Target, a mismatch-specific DNA-glycosylase from Micrococcales: MTVLPDHLAPGLRVVFCGTAPGLISAARGHYYAGPGNRFWPFLHEAGFVPERLEPTADARVTEHGIGLTDLVKTMAQSHDKGLPYDVPRLEAAITQHRPRWLAFTSKEAGKAAARHLGERPPGLGEQDWTFGGAQVFVLPSPSGRNQGRASYDGRPTRLEWWRELAVLARQREE

Starting design, a 68-residue minibinder: SSSGSRAVEVLREGIELLKRLGFSDEEIDEVLFAVDAAVYGLRNEEEIILAILRTVLEAIERHERERQ

Predicted structure:
Amino acid sequence: MTVLPDHLAPGLRVVFCGTAPGLISAARGHYYAGPGNRFWPFLHEAGFVPERLEPTADARVTEHGIGLTDLVKTMAQSHDKGLPYDVPRLEAAITQHRPRWLAFTSKEAGKAAARHLGERPPGLGEQDWTFGGAQVFVLPSPSGRNQGRASYDGRPTRLEWWRELAVLARQREE
Amino acid sequence: SSSGSRAVEVLREGIELLKRLGFSDEEIDEVLFAVDAAVYGLRNEEEIILAILRTVLEAIERHERERQ
């Protein structure tokens, strides 16, 4: 019972991973399709894609070197508490597809992965640990409900974190 | 059935009903904004379903009044 399918391919620049789809995204059948969600605007404004994509284009993100997945594939929820995070499944998927970056779209998602590895709860930004061979970045949630500046770890906007990841993802391996 | 799957189906059917009743895409987006607010933090699937149904029904009633 998969609520939203993974959009993955080998060798992506960045795979974005949240906790679980919200009810609206699930009912619409597309990632980050809830009202007020800034995922798609941030993806464009930070420079991951050349033009603003609509949620209905989520399956085509792999054409831009981007992947989409969630920790919970089997439930949609109106909140993050008590979700059955399937971190081993994520680890297998990342190991298989070998993206350069794994970007968690919330501290809660990053925390689940860190706990699985025995790491401390992460702050936003680049992490000093890898997951399934990928470098790890933690983003502030793009949800319209994430309006409090306190969750931005001292930066004035969420977009600044998205821009930092975009810079890192453009850097080529030597 | 897993938690949230009936609520998703109810919401999907509600969206289709709004379309059949002549709601524009913008009007549907406004209803979905209200649904999101109404279900926020609820954990019981029956409460979530009732919040969805109340919000959709209230939107239909308002839409009918504005057409009168």

The site comprises a helical stretch of the target (L23, I24, A26, A27 and R28) and loops carrying P35, T74 to H79, K81 and R145. From binder helix 1, V8 lies against target A26 and A27, L11 covers L23, I24 and A27, and R12 hydrogen-bonds to the A26 backbone. From helix 2, binder L32, F33 and V39 meet target I24, P35 and L23, respectively, while D29 and D36 form salt bridges with target R28 and R145. In the following loop, binder Y40 rests on target R145, and R43 lies beside H79 and K81.

All structures and affinity changes here come from computational prediction, not from laboratory measurement. Each round is compared with the working design, the best so far, which is initially the starting design.

Round 1 makes S3N in the binder's N-terminal loop, where serine grazes target M75. Predicted affinity is essentially unchanged, and the substitution is not kept. Asparagine lies more fully against M75, but the added contact appears to be worth little.

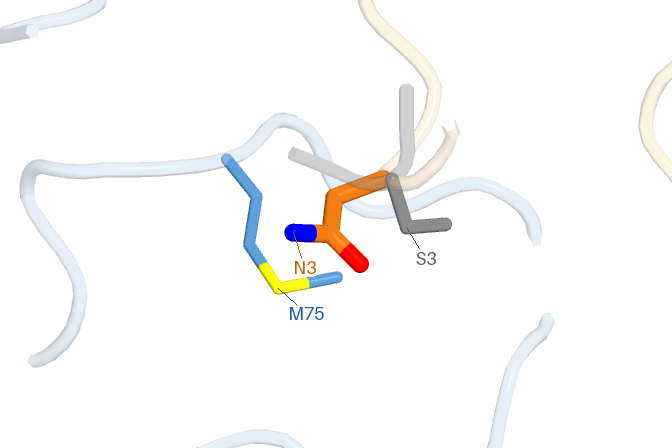
Binder S3N with target M75; in close-ups the old side chain is gray, the new one orange and target residues blue. The close-ups each come from a single predicted structure, whose polar contacts are dashed; a bond that most other predictions lack is treated as absent in the text.

Round 2 makes L32Y in helix 2, replacing a leucine that sits against target I24. No real change in affinity is expected, and L32 stays. Tyrosine keeps the I24 contact and reaches target R28, while binder L11 loses I24 and binder R43 parts from K81. These gains and losses may cancel.

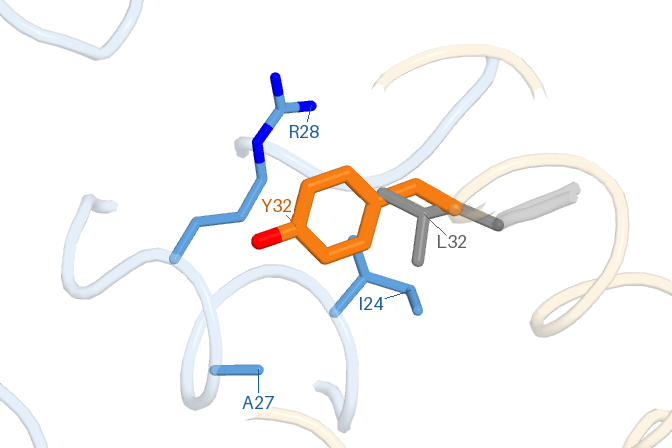
Binder L32Y with target I24, A27 and R28.

In round 3, R43T replaces a loop arginine that contacts target H79 and K81, its positive charge close to that of the lysine. The substitution is predicted to be neutral and is set aside. Threonine retains only H79, suggesting that removing the like charge is not enough when contact with K81 goes too.

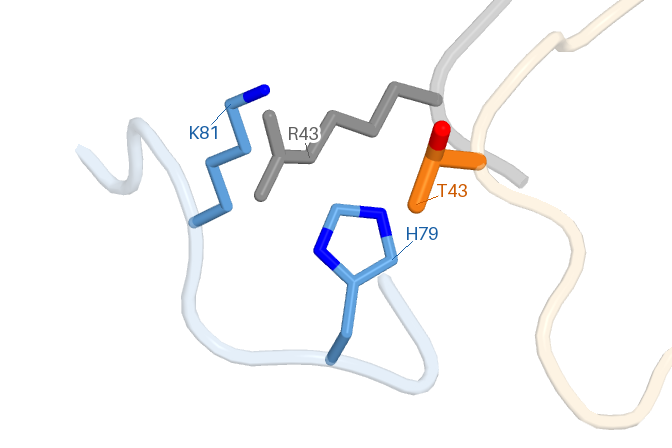
Binder R43T with target H79 and K81.

Round 4 combines S3T, D36E and I48Y. Binder D36 holds target R145 through a salt bridge and a hydrogen bond involving the backbone, whereas S3 and the helix 3 residue I48 only skim target M75 and L23. The set is expected to reduce affinity greatly and is discarded. E36 keeps the salt bridge without the hydrogen bond, T3 remains marginal, and Y48 leans on L23. The longer glutamate may fit R145 less precisely, although its effect is not isolated.

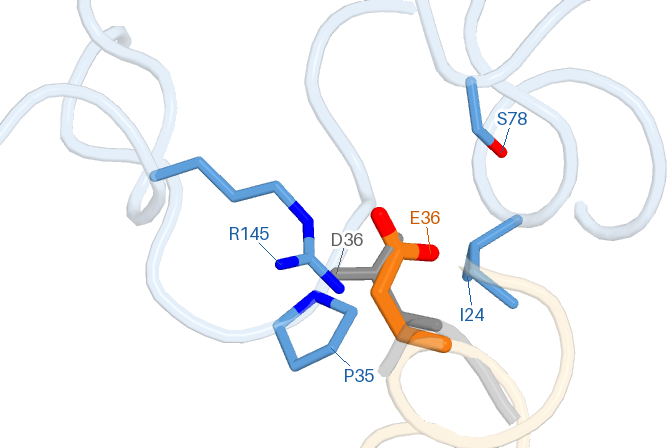
Binder D36E with target I24, P35, S78 and R145.

Round 5 tests R12L, at the helix 1 arginine that bonds to the backbone of target A26. It is expected to reduce affinity, so R12 remains. Leucine cannot make that bond and only brushes target A27. Elsewhere, binder G41 gains a backbone hydrogen bond with target S78, and the charges of R43 and target K81 separate. A plausible reading is that position 12 gives up its polar contact without gaining useful packing in exchange.

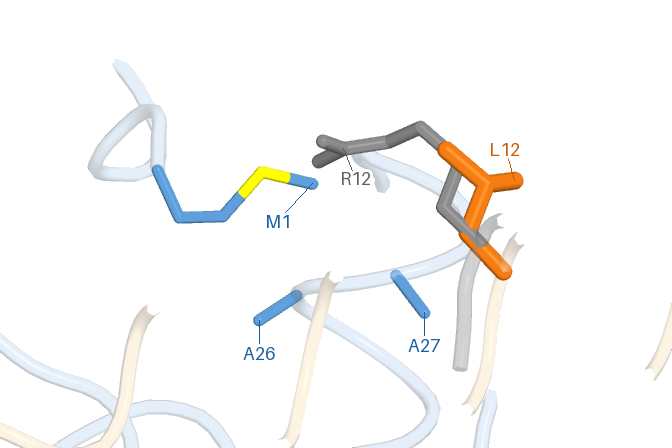
Binder R12L with target M1, A26 and A27.

Round 6 makes Y40W, where the loop tyrosine lies against target R145. Affinity is expected to hold steady, and Y40 is retained. Tryptophan makes the same contact, so either flat ring seems an adequate partner for the arginine.

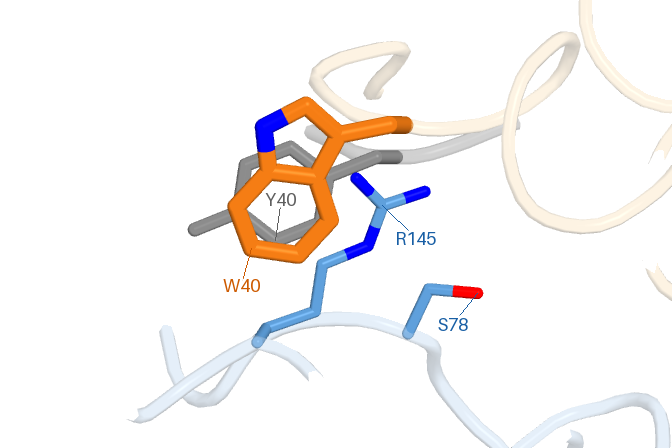
Binder Y40W with target S78 and R145.

Round 7 brings together V8I, R12M and L32I. Beforehand, V8 contacts target A26 and A27, R12 bonds to the A26 backbone, and L32 meets I24. The combination is expected to reduce affinity sharply and is dropped. I8 keeps both alanines, M12 rests on A27 without the hydrogen bond, and I32 touches target I24 and P35. These modest contact changes do not explain so large a loss.

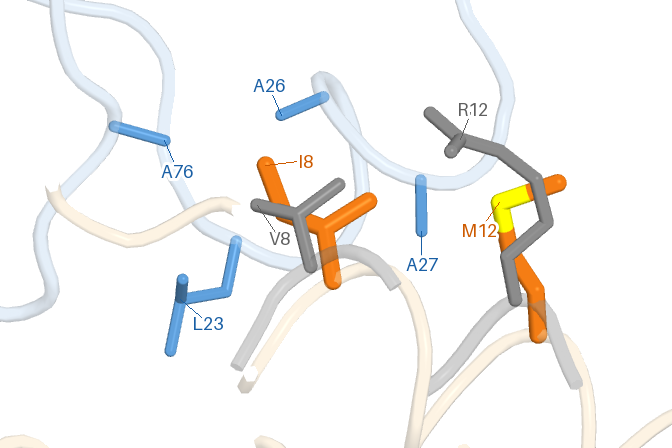
Binder V8I and R12M with target L23, A26, A27 and A76.

In round 8, I15K replaces a helix 1 isoleucine in faint contact with target A27. A large reduction in affinity is expected, and I15 stays. Lysine hydrogen-bonds to the A27 backbone, but binder V8 loses A27 and binder L11 loses I24. The new bond probably fails to repay the disturbance to neighbouring hydrophobic packing.

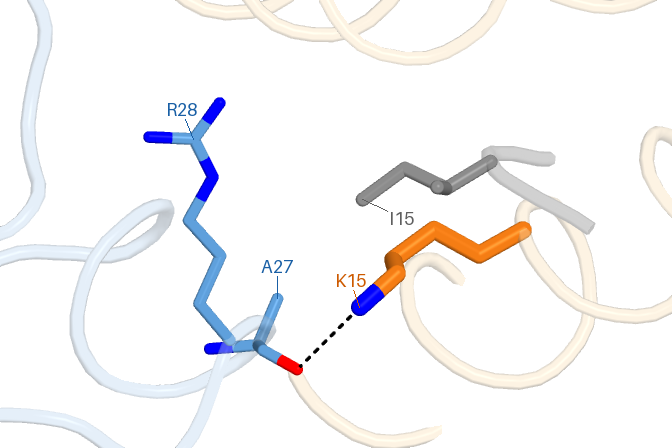
Binder I15K with target A27 and R28.

Round 9 introduces S2Y, L11N and V35I. Binder L11 spans target L23, I24 and A27, while S2 in the N-terminal loop and V35 in helix 2 lightly touch T74 and I24, respectively. Together they are expected to reduce affinity greatly, and none is kept. The binder can no longer be placed reliably, so its new contacts are unknown. Putting polar asparagine into the hydrophobic patch is a likely cause, but the other substitutions may contribute.

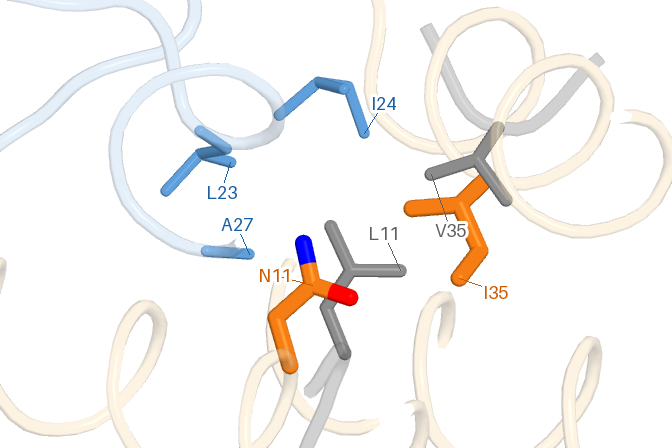
Binder L11N and V35I with target L23, I24 and A27.

Round 10 makes L32Q alone, at the leucine beside target I24. This is expected to reduce affinity severely and is rejected. The predicted complex is too uncertain to yield contacts. Since tyrosine is tolerated here, the position probably needs a substantial nonpolar surface against I24, which glutamine lacks.

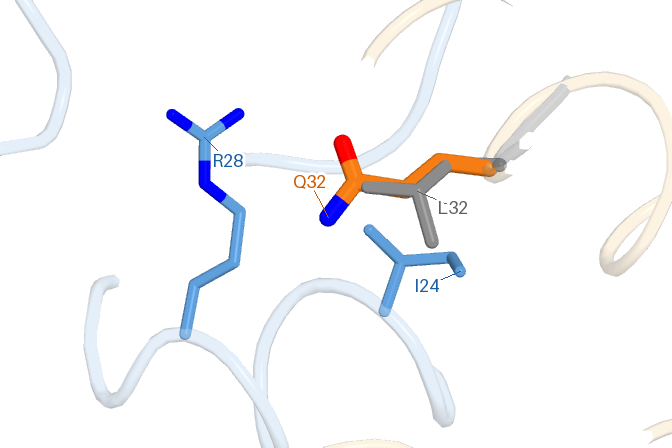
Binder L32Q with target I24 and R28.

Round 11 combines A7I, V8M and R43S. In helix 1, A7 just reaches target L23 and V8 sits against A26 and A27, while R43 adjoins target H79 and K81. A large reduction in affinity is expected, and the working design stands. I7 gains firmer contact with L23, but M8 keeps only A26, S43 has no consistent partner, and binder R12 loses its bond to A26. Bulkier side chains may displace helix 1, though no single substitution can be blamed.

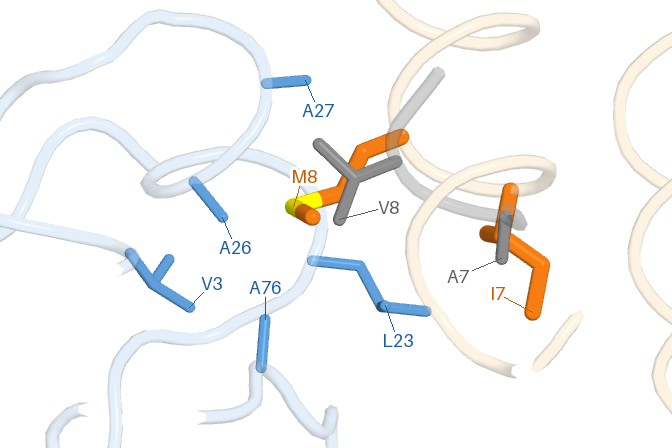
Binder V8M and A7I with target V3, L23, A26, A27 and A76.

Round 12 makes D29R, L32E and Y40L, altering the salt bridge to target R28, the contact with I24 and the ring against R145. The set is expected to reduce affinity and is not adopted. R29 hardly contacts R28, but E32 takes over the salt bridge while still touching I24, and L40 stays on R145. The relocated ion pair may explain why this set fares less poorly than L32Q, although the individual effects cannot be separated.

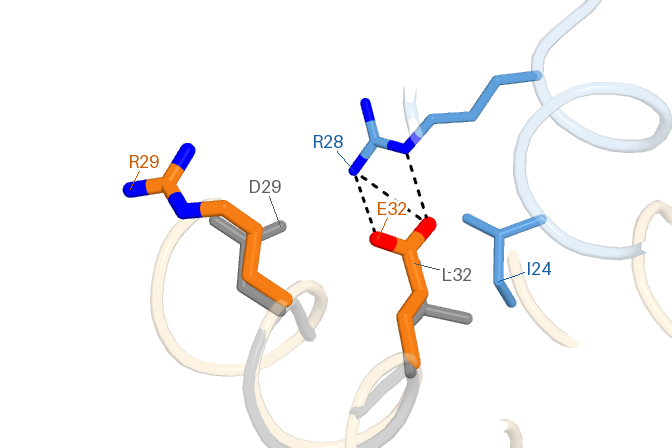
Binder L32E and D29R with target I24 and R28.

In round 13, D36F replaces the helix 2 aspartate that is paired with target R145. It is expected to reduce affinity greatly, so D36 remains. Phenylalanine lies against target I24, P35 and R145 but forms neither the salt bridge nor the hydrogen bond, and binder V8 and R43 lose contact with A27 and K81. Nonpolar packing apparently cannot replace the aspartate's polar interactions, in keeping with round 4.

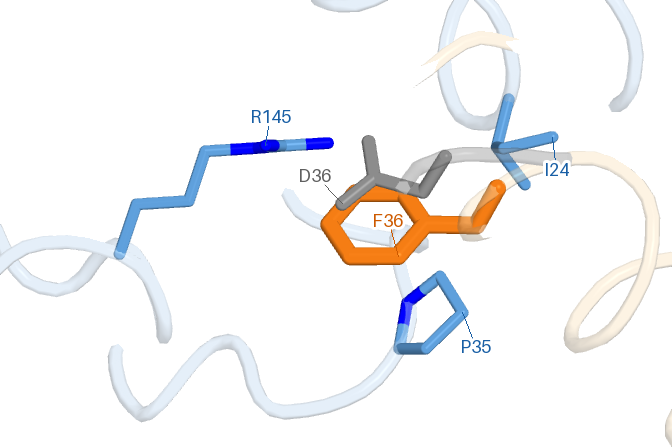
Binder D36F with target I24, P35 and R145.

Round 14 tests G41D, at a loop glycine that grazes target H79. Predicted affinity stays level, and the substitution is left out. Aspartate finds no stable partner, and binder R43 moves away from target K81. The side chain seems poorly placed to engage the target.

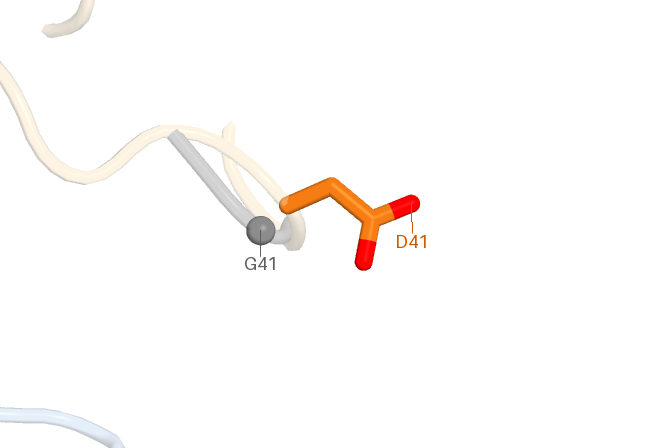
Binder G41D, with the old binder laid onto the new pose and no target residue close enough to be drawn.

Round 15 makes S5E in helix 1, where serine has no lasting target contact. Little change in affinity is expected, and S5 stays. Glutamate brushes target M1, and binder S3 gains a backbone hydrogen bond with target A76 as R12 loses its bond to A26. One bond may offset the other.

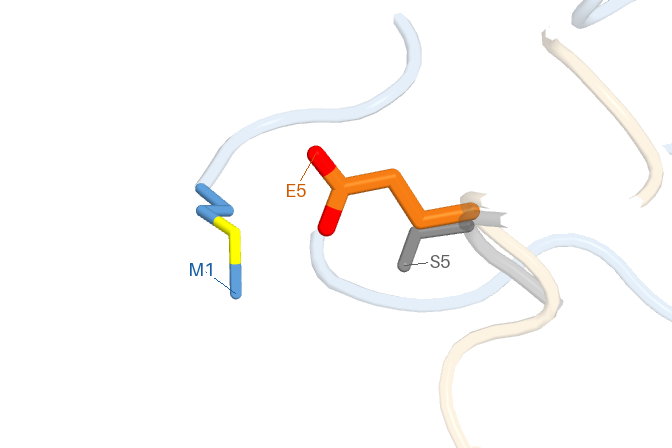
Binder S5E with target M1.

Round 16 combines E13Q, F33L and R43E. E13 in helix 1 has no regular target partner, F33 in helix 2 rests on target P35, and R43 lies against H79 and the like-charged K81. The set is expected to enhance affinity, and all three substitutions enter the working design. E43 keeps H79 and forms a salt bridge with K81, L33 still meets P35, and Q13 stays off the interface. Binder R12 loses its bond to A26. Turning repulsion into attraction is the likeliest reason for the gain, and would fit the neutral result of R43T, but R43E is not tested alone.

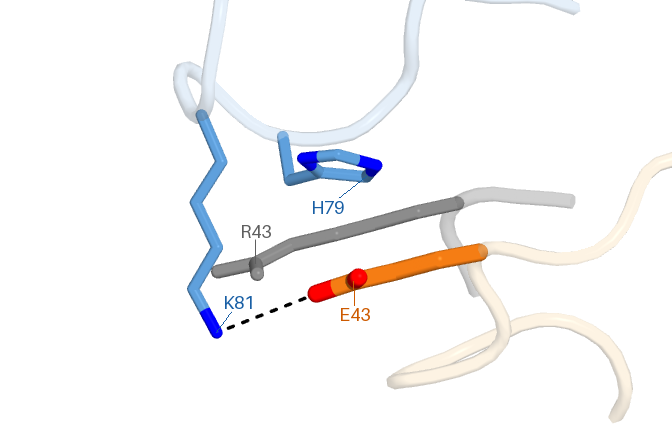
Binder R43E with target H79 and K81.

In round 17, G4N replaces a glycine of the N-terminal loop that lightly touches target L23 and A76. It is expected to enhance affinity and is carried forward. Asparagine hydrogen-bonds to the A76 backbone, and binder S3 adds a backbone-to-backbone bond to the same residue. Binder D29 and V39 gain contact with target P35 and L23, while V8 and L32 give up contacts with L23 and R28. The new bonds, perhaps helped by the removal of a flexible glycine, probably fasten the binder's N-terminus to the target loop.

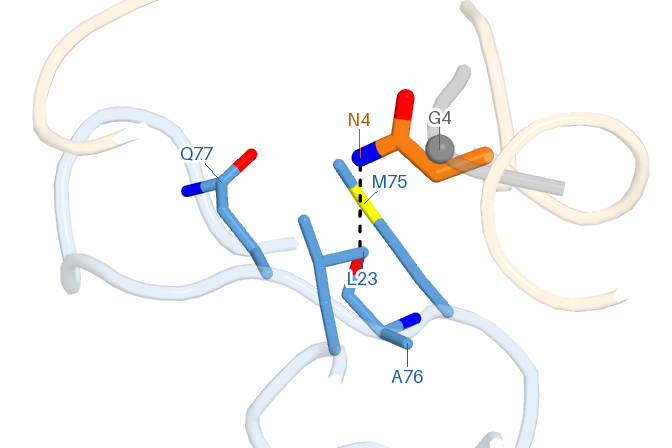
Binder G4N with target L23, M75, A76 and Q77.

Round 18 makes R12F, at an arginine that now rests on target A27 without bonding to A26. Affinity is expected to be about the same, and R12 is retained. Phenylalanine preserves the A27 contact. Unlike leucine in round 5, it packs fully and removes no hydrogen bond, which may be why it is tolerated.

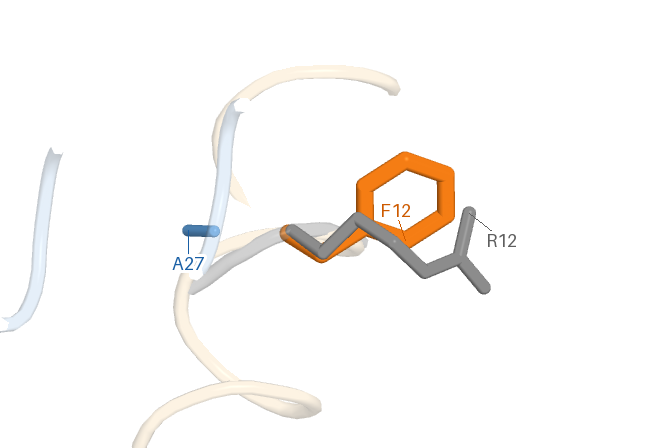
Binder R12F with target A27.

The best design overall carries G4N, E13Q, F33L and R43E, which together are expected to enhance affinity greatly over the starting design. Its interface is predicted with confidence.

Final design: SSSNSRAVEVLRQGIELLKRLGFSDEEIDEVLLAVDAAVYGLENEEEIILAILRTVLEAIERHERERQ

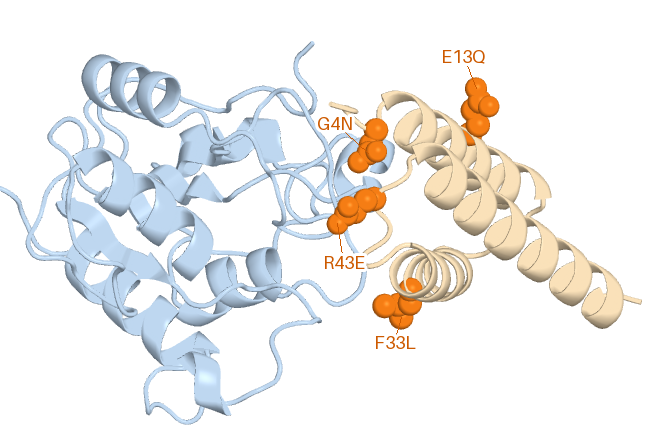
The whole final complex, with the target pale blue, the binder pale orange and side chains that differ from the start as orange spheres.

Against this target, the predictions favor a hydrophobic centre bordered by matched charges. Binder V8, L11, L32 and V39 cover the patch formed by target L23, I24, A26 and A27, and L33 extends the cover to P35. Around them, acidic binder residues face basic target residues: D29 pairs with R28, D36 with R145 and E43 with K81. Aspartate is favored at position 36, where it supplies both a salt bridge and a hydrogen bond. Asparagine is favored at position 4, where it joins the S3 backbone in bonding to target A76. There is some latitude, with tyrosine tolerated at binder position 32, tryptophan at 40 and, in the final design, phenylalanine at 12.

The predictions disfavor glutamine at binder position 32, phenylalanine at 36, lysine at 15 and, in the starting design, leucine at 12. Less certainly, because the evidence comes from combined substitutions, they also argue against a polar residue at 11, extra bulk at 7 and 8, a longer acid at 36 and a positive charge facing target R28 or K81. An added contact is unlikely to raise predicted affinity if it comes at the cost of the central packing or the pairing with target R145.